User: The target is a tRNA-binding protein from Flavobacteriales.

Target sequence: MLDNSLLNELDIRIGTIISVNKFPEARNPSYKLKINFGKYGILKSSAQITKLYKLENLINKQIIAVINIGSRKIANYNSECLILGAVDKESVFLLKPQEKALNGERVF

Starting binder: MKVLFLFADPGDYLLEIPKKKGNPAIAAVAFEDYPAGRLVEAEGEDLKKLKKLFKKYEKTKDKKEKEKIKEEILALLEKAEEEQRN

This is the structural model for those sequences.
Amino acid sequence: MLDNSLLNELDIRIGTIISVNKFPEARNPSYKLKINFGKYGILKSSAQITKLYKLENLINKQIIAVINIGSRKIANYNSECLILGAVDKESVFLLKPQEKALNGERVF
Amino acid sequence: MKVLFLFADPGDYLLEIPKKKGNPAIAAVAFEDYPAGRLVEAEGEDLKKLKKLFKKYEKTKDKKEKEKIKEEILALLEKAEEEQRN
């Protein structure tokens, strides 16, 4: 059992984006994503990341997400994970491992 | 109250993360037209205040009043972030 209880409550995993589509039903420019987390499954998410990231450049990129949130519907799309990022005023910067990691590896 | 992480998922919601007994509560708070959601550690009165405000936000129909409640929630989050920098 790790002594850091906050990290134990967040199930943070590495995943690979396998599907990206435009999300016109969202109020702000967004993408709909499917993310492969290995043995933890393929989870859906949506993200306001269109300013820095072109759709075609996201396929096969790794990201870091919280996956223990259940499902939450956003417009017509269920969101099943929260993709972590850094933010300046207008842009969201995705996080990734420095070297390619196995899908489903835990971040702690 | 501490801000732990930012996330890119759009939407207007407050979501409590499942927790083990004895651990502090973690909530995800997001508004679609605010640059990122926040995962926050909140205990006791802070969590009660956030949940109460968000419930009021969801029930409020008047656009002006709804916006004021949103600004109050955002002010709490921004205050927590500012204090963490100092």
């Amino acid at each position: 059992m790790l002594d850091n209880s906050l990290l134990n409550e967040l199930d943070i995993r590495i995943g690979t984006i396998i599907s990206v589509n435009k999300f016109p039903e969202a109020r702000n420019p967004s993408y709909k994503l499917k993310i492969n987390f290995g043995k933890y499954g393929i989870l859906k998410s949506s993200a306001q990341i269109t300013k820095l990231y072109k759709l075609e450049n996201l396929i096969n990129k790794q990201i870091i997400a919280v996956i223990n949130i259940g499902s939450r519907k956003i417009a017509n799309y269920n969101s099943e994970c929260l993709i972590l990022g850094a933010v300046d005023k207008e842009s969201v910067f995705l996080l990734k491992p420095q070297e390619k990691a196995l899908n489903g590896e835990r971040v702690f | 109250m501490k801000v732990l992480f930012l996330f890119a998922d759009p939407g207007d919601y407050l979501l409590e993360i499942p927790k083990k007994k004895g651990n502090p509560a973690i909530a995800a708070v997001a508004f679609e037209d605010y640059p990122a959601g926040r995962l926050v550690e909140a205990e006791g009165e802070d969590l009660k205040k956030l949940k109460k405000l968000f419930k009021k936000y969801e029930k409020t129909k008047d656009k002006k009043e709804k916006e004021k409640i949103k600004e109050e929630i955002l002010a709490l989050l921004e205050k927590a972030e500012e204090e963490q920098r100092n």

Expert: All structures and outcomes here reflect how a predictive model sees the interface, and none is a laboratory measurement.

User: What does F5K/A8V do to the binder?

Expert: It gives a predicted loss. F5, on the first strand, lies against target L10, I12 and L84, whereas K5 only grazes L84. V8 reaches target I49 and V92 but loses the backbone hydrogen bond to Q48. A charge facing hydrophobic residues may be costly, though valine could share the blame.

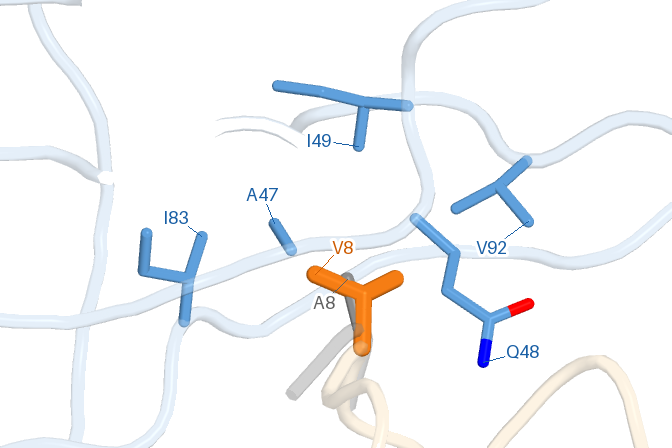
A8V near target A47, Q48, I49, I83 and V92, with the old side chain gray, the new one orange and target residues blue. Only one of the repeated predictions is pictured each time, with dashes for its possible hydrogen bonds; some don't hold up in repeat predictions, and the text doesn't count them.

User: And F7R?

Expert: The modelled interface deteriorates sharply. In the parent, the starting design, F7 rests on target L82 and L84. The mutant has no reliable placement, probably because these leucines offer arginine's charge no partner.

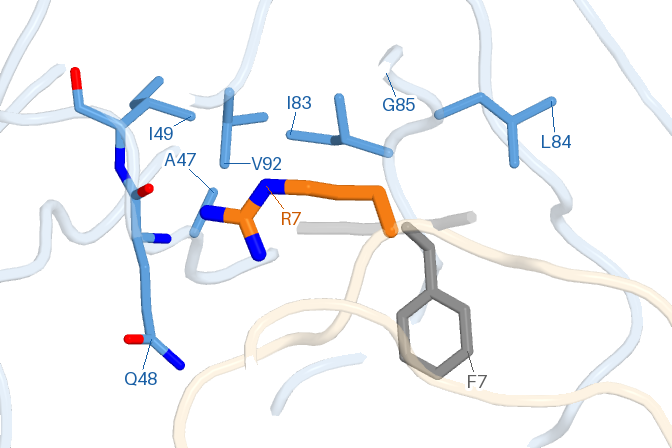
F7R with target I83, L84, G85 and nearby residues.

User: How does L39Y fare?

Expert: It is predicted to be severely damaging. Binder L39, on the fourth strand, contacts target L82, and with tyrosine the complex cannot be modelled confidently. A rigid ring with a polar tip may fit this hydrophobic spot poorly.

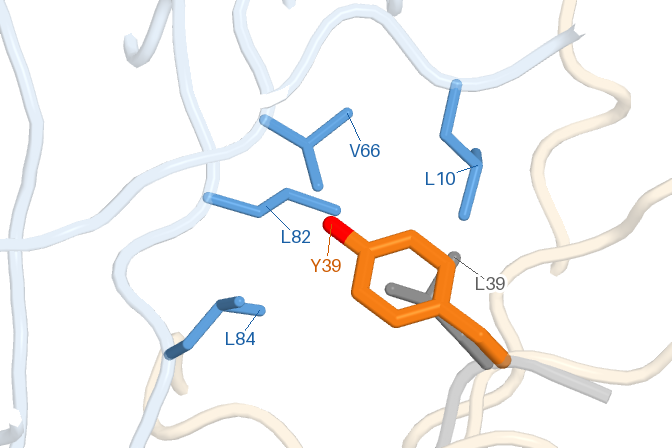
L39Y beside target L10, V66, L82 and L84.

User: What about A8S/P24H?

Expert: The pair is predicted to be tolerated, with no clear change, so the parent stays. Serine, nearly as small as alanine, keeps the backbone bond to target I83 and hydrogen-bonds to the Q48 backbone. H24 touches target L6 as proline did. Binder Y13 gains a hydrogen bond to target R72, while the loop around binder K20 loses bonds to target E9, so these changes may cancel.

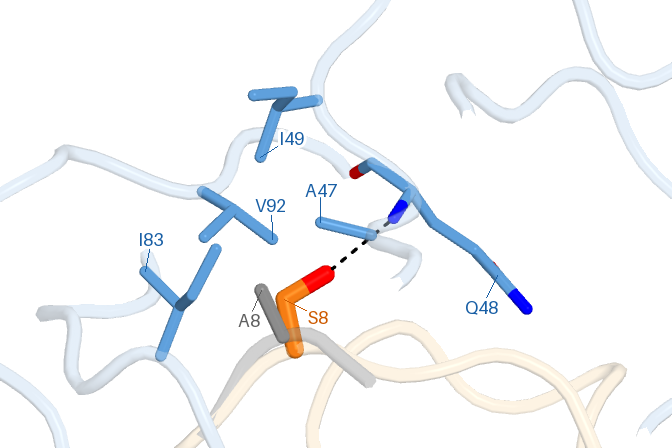
A8S among target A47, Q48, I49, I83 and V92.

User: What happens with F5V/I26V?

Expert: The predicted effect is negative. Binder F5 and third-strand I26 both touch target L10, and I26 also meets target L6. Shortening them together may leave this patch poorly covered, but the mutant's placement is too uncertain to tell.

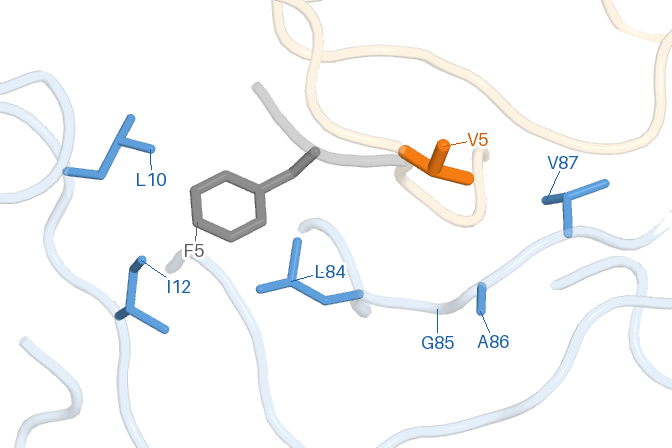
F5V with target L10, I12, L84 and nearby residues.

User: And D9S/E32A?

Expert: This is a large predicted gain, and the mutant becomes the parent. D9 hydrogen-bonded to target S46 and S79, whereas S9 pairs its backbone with Q48. A32 gives up glutamate's salt bridge to target R27 but keeps a backbone bond to Q48. Binder P10 and L14 gain backbone bonds to target S46 and R72, respectively. Smaller, uncharged side chains may let these loops settle better, though neither substitution can be credited alone.

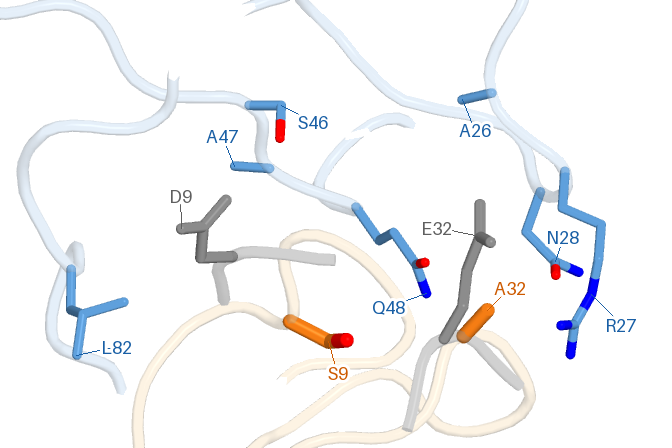
E32A and D9S near target R27, N28, S46, Q48 and L82.

User: What does Y34L/L39M do?

Expert: The modelled interface deteriorates greatly. Binder L34 keeps tyrosine's backbone bond to target Q48, and M39, like leucine, only skims target L10, V66 and L82. Elsewhere, the bond from binder P10 to target S46 disappears, as does the salt bridge from binder D33 to target R27. The harm may therefore be indirect.

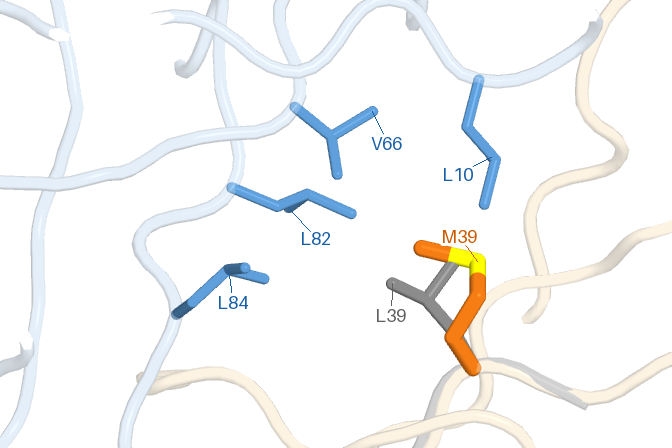
L39M facing target L10, V66, L82 and L84.

User: How about G11T?

Expert: A large predicted loss follows. G11 sits in a binder loop, scarcely touching target Q48. Threonine reaches target I74, but binder P10 and L14 lose their backbone bonds to the target. Glycine may permit a turn that a branched residue resists.

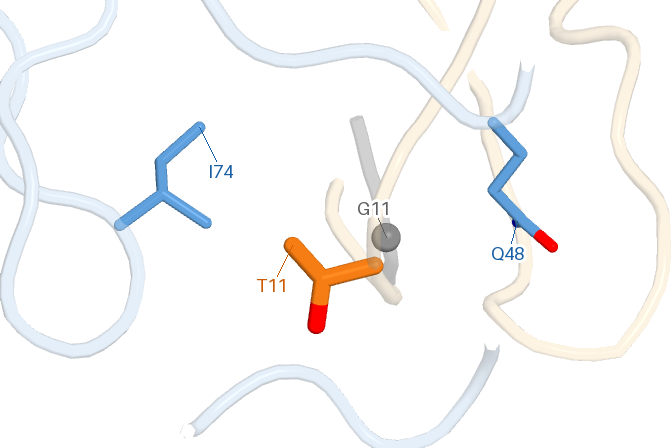
G11T with target Q48 and I74.

User: And L4I/D33N?

Expert: The predicted effect is strongly negative. Binder position 4 has little target contact with either side chain. D33 forms a salt bridge with target R27, while neutral N33 merely brushes N28 and Q48. The missing charge is a plausible cause, although L4I could contribute.

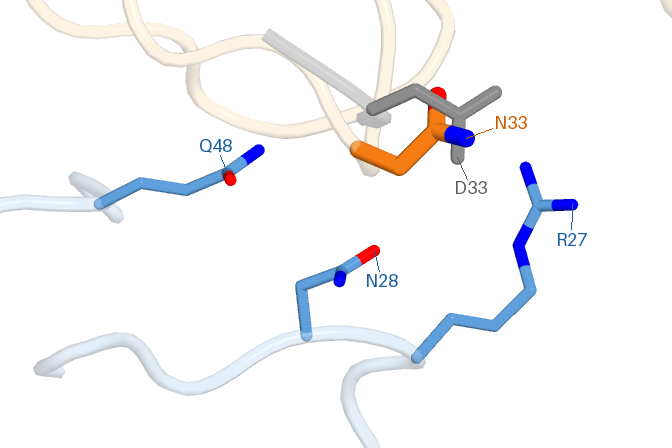
D33N near target R27, N28 and Q48.

User: What comes of F5N/F7V?

Expert: It is predicted to be highly damaging. The binder shifts: N5 takes over the backbone bond to target G85 from binder L6, and V7 takes the one to target I83 from binder A8. The strand appears to slip by a residue, perhaps because the phenylalanines' hydrophobic contacts around target L84 held it in register.

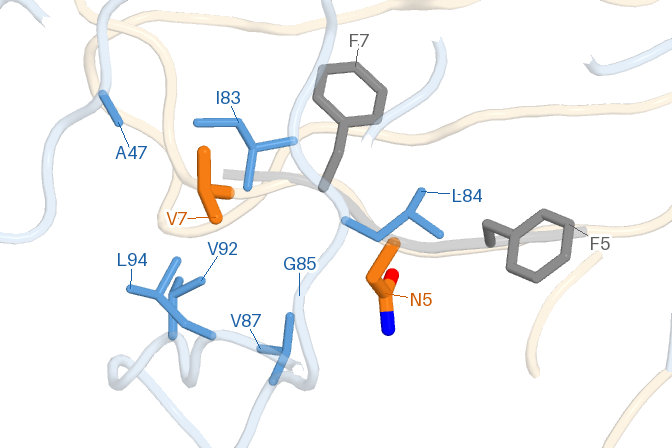
F7V and F5N along target I83, L84, G85 and V87.

User: What about I17S?

Expert: The modelled interface deteriorates. I17, in a binder loop, leans on target L10, whereas serine just brushes I69. Binder K20 also loses its backbone bond to target E9. Isoleucine's hydrophobic bulk probably helps seat this loop.

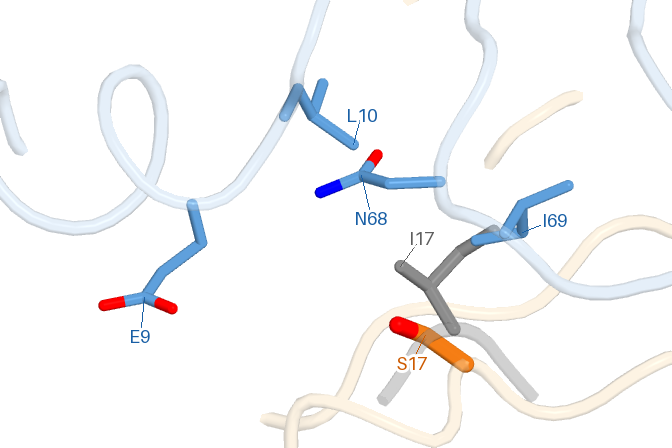
I17S near target E9, L10, N68 and I69.

User: And A32Q?

Expert: That brings a predicted loss. Glutamine keeps the backbone bond to target Q48 and lies against R27, but binder D33 loses its salt bridge to that arginine. Alanine has now outperformed glutamine and, alongside D9S, glutamate, suggesting that a short side chain suits this loop.

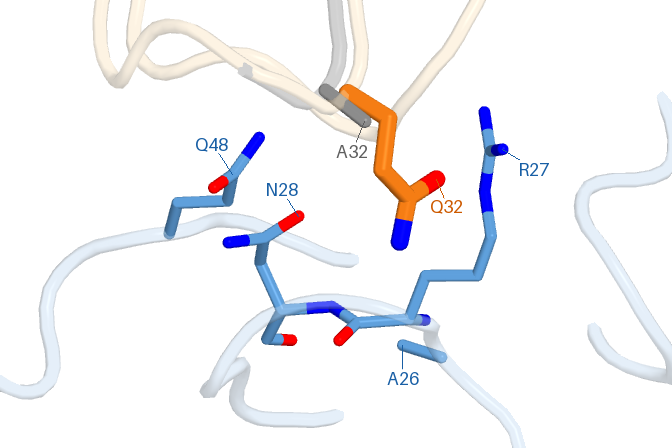
A32Q beside target A26, R27, N28 and Q48.

User: How does L6Y/L15I fare?

Expert: It is predicted to be advantageous and becomes the parent. Y6 preserves leucine's backbone bond to target G85 and its contact with V87. On the second strand, I15 retains target I69 and adds R72. Tyrosine may cover V87 better, or isoleucine's branching may favor the strand, but their contributions cannot be separated.

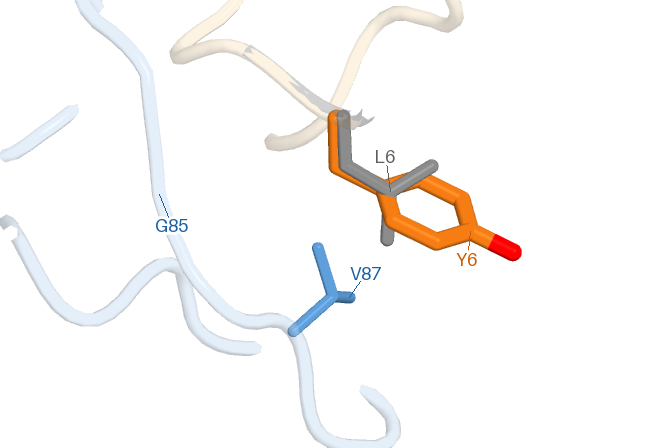
L6Y with target G85 and V87.

User: What does I26E/L39Y do?

Expert: The predicted loss is large, and the model finds no trustworthy arrangement. E26 puts a charge where isoleucine touched target L6 and L10, which is probably unfavorable. However, L39Y was already very damaging alone in the starting design, so glutamate's own cost is unknown.

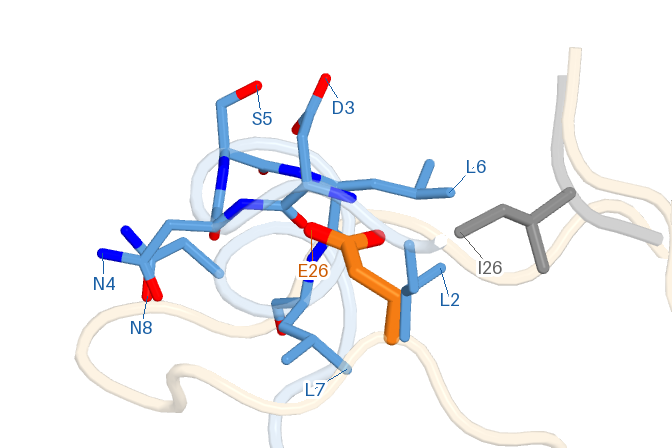
I26E, laid onto the parent's pose, near target residues L2 through N8.

User: And S9T/L14D?

Expert: The modelled interface deteriorates badly, leaving the binder's position uncertain. In the parent, binder S9 and L14 make backbone bonds to target Q48 and R72, respectively. Threonine could crowd the loop, or aspartate, a poor strand former, could unsettle the second strand.

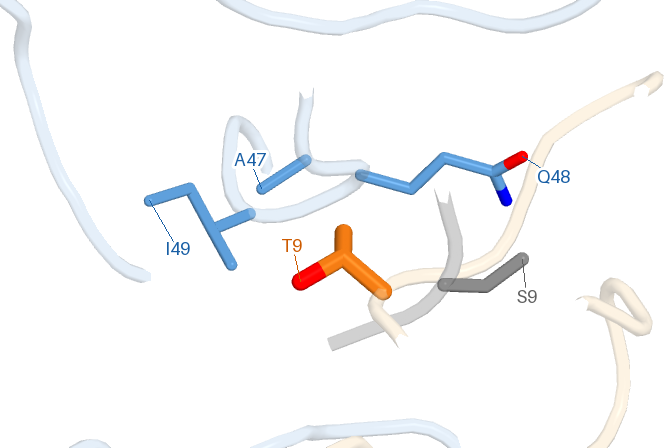
S9T, laid onto the parent's pose, with target A47, Q48 and I49.

User: What about F7L/I15L?

Expert: Its predicted effect is strongly negative. Binder L7 keeps target L82 but loses L84, and binder L15 keeps target R72 but loses I69. Backbone bonds from binder S9 and Y34 to target Q48 also go. Since leucine served at position 15 in earlier parents, the missing ring at 7 is the likelier cause.

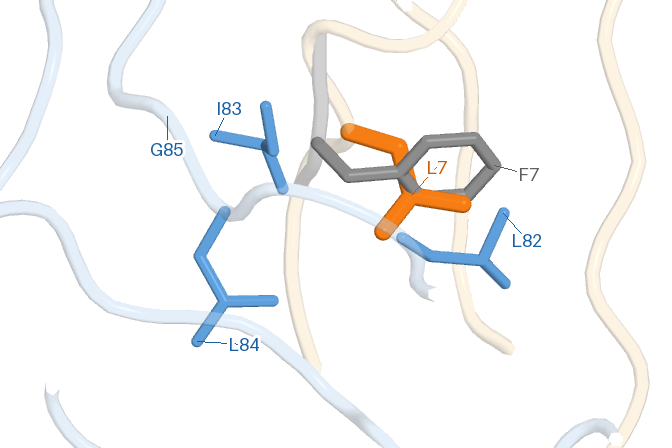
F7L along target L82, I83, L84 and G85.

User: How does F5L turn out?

Expert: The modelled interface improves, making this the parent. Leucine stays against target L84 but gives up phenylalanine's contacts with L10 and I12, so the contacts do not explain the gain. It does show that position 5 needs no aromatic ring in this design.

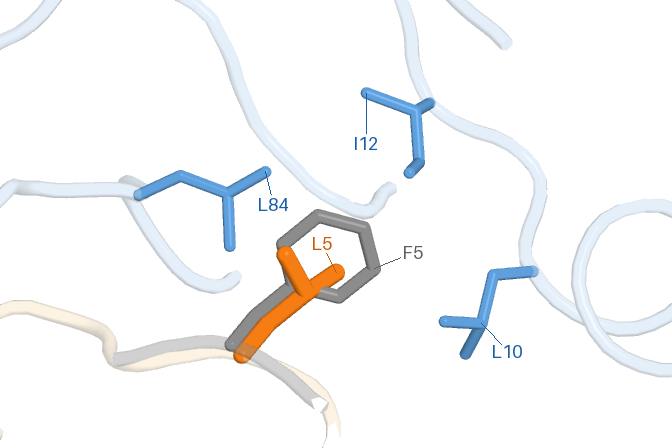
F5L facing target L10, I12 and L84.

User: And A8I/E41M?

Expert: This pair is predicted to be very damaging. M41 touches target L6 as glutamate did. I8 keeps the backbone bond to target I83 and spreads onto A47, L84, G85 and V92, but binder Y6 loses target G85 and V87, and binder F7 loses target L84. Bulk at position 8 may pry the strand away, consistent with the valine and serine mutants, though each carried another substitution.

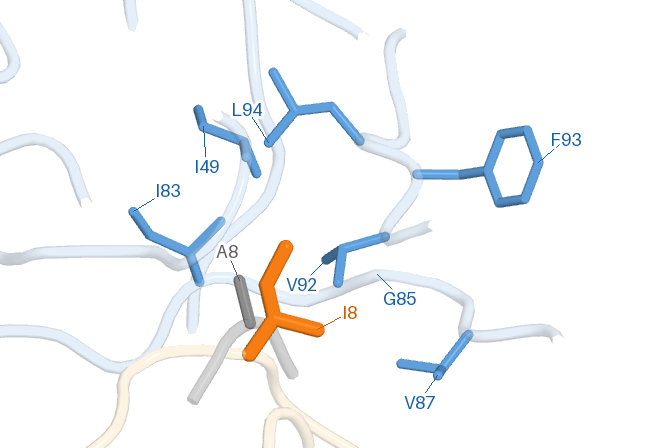
A8I near target I49, I83, G85, V87 and V92.

User: What happens with P10L/D12E?

Expert: There is a large predicted loss, with no dependable model of the complex. Binder P10 only lightly touches target S46, I74 and S79, so its value may lie in shaping the loop. Binder D12 forms a salt bridge with target R27, and glutamate keeps the charge but changes its reach. Either could be responsible.

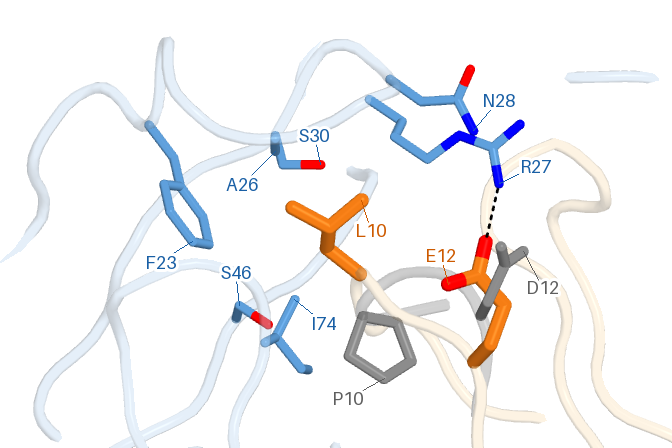
P10L and D12E near target R27, N28, S46 and I74.

User: Which design is best overall?

Expert: The one carrying F5L/L6Y/D9S/L15I/E32A, a large predicted gain over the start, with a confidently modelled interface.

Its sequence: MKVLLYFASPGDYLIEIPKKKGNPAIAAVAFADYPAGRLVEAEGEDLKKLKKLFKKYEKTKDKKEKEKIKEEILALLEKAEEEQRN

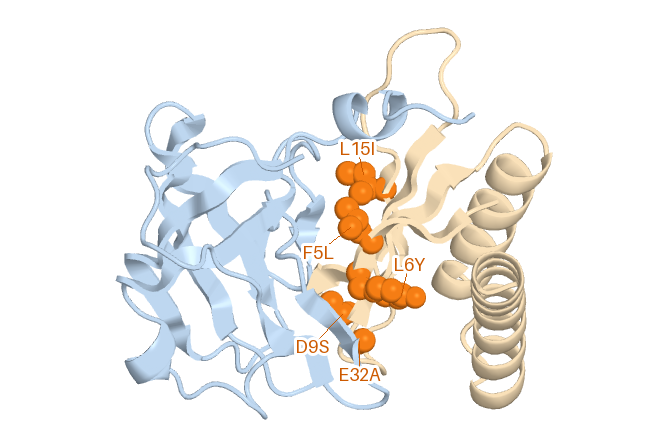
The final complex, with the target pale blue, the binder pale orange and side chains that differ from the start as orange spheres.

User: What does this target want from a binder?

Expert: The predictions favor a strand whose backbone pairs with target G85 and I83 through binder positions 6 and 8. Along it, they favor leucine at 5 against target L84, phenylalanine at 7 against L82 and L84, and a small residue at 8. Tyrosine or leucine at 6 covers target V87.

In the binder's loops, they favor S9 and A32, whose backbones bond to target Q48, glycine at 11, and probably proline at 10. Aspartates at 12 and 33 pair with target R27. Binder Y13 and I15 cover the surface around target R72, while hydrophobic I17 and I26 rest on target L10.

The predictions argue against arginine at binder position 7, tyrosine at 39, threonine at 11, serine at 17 and glutamine at 32. Less certainly, because the evidence comes from paired substitutions, they disfavor polar residues at 5, smaller ones at 7, bulk at 8 and losing the charge at 33. Extra side-chain contacts do not appear to compensate for disturbed backbone pairing.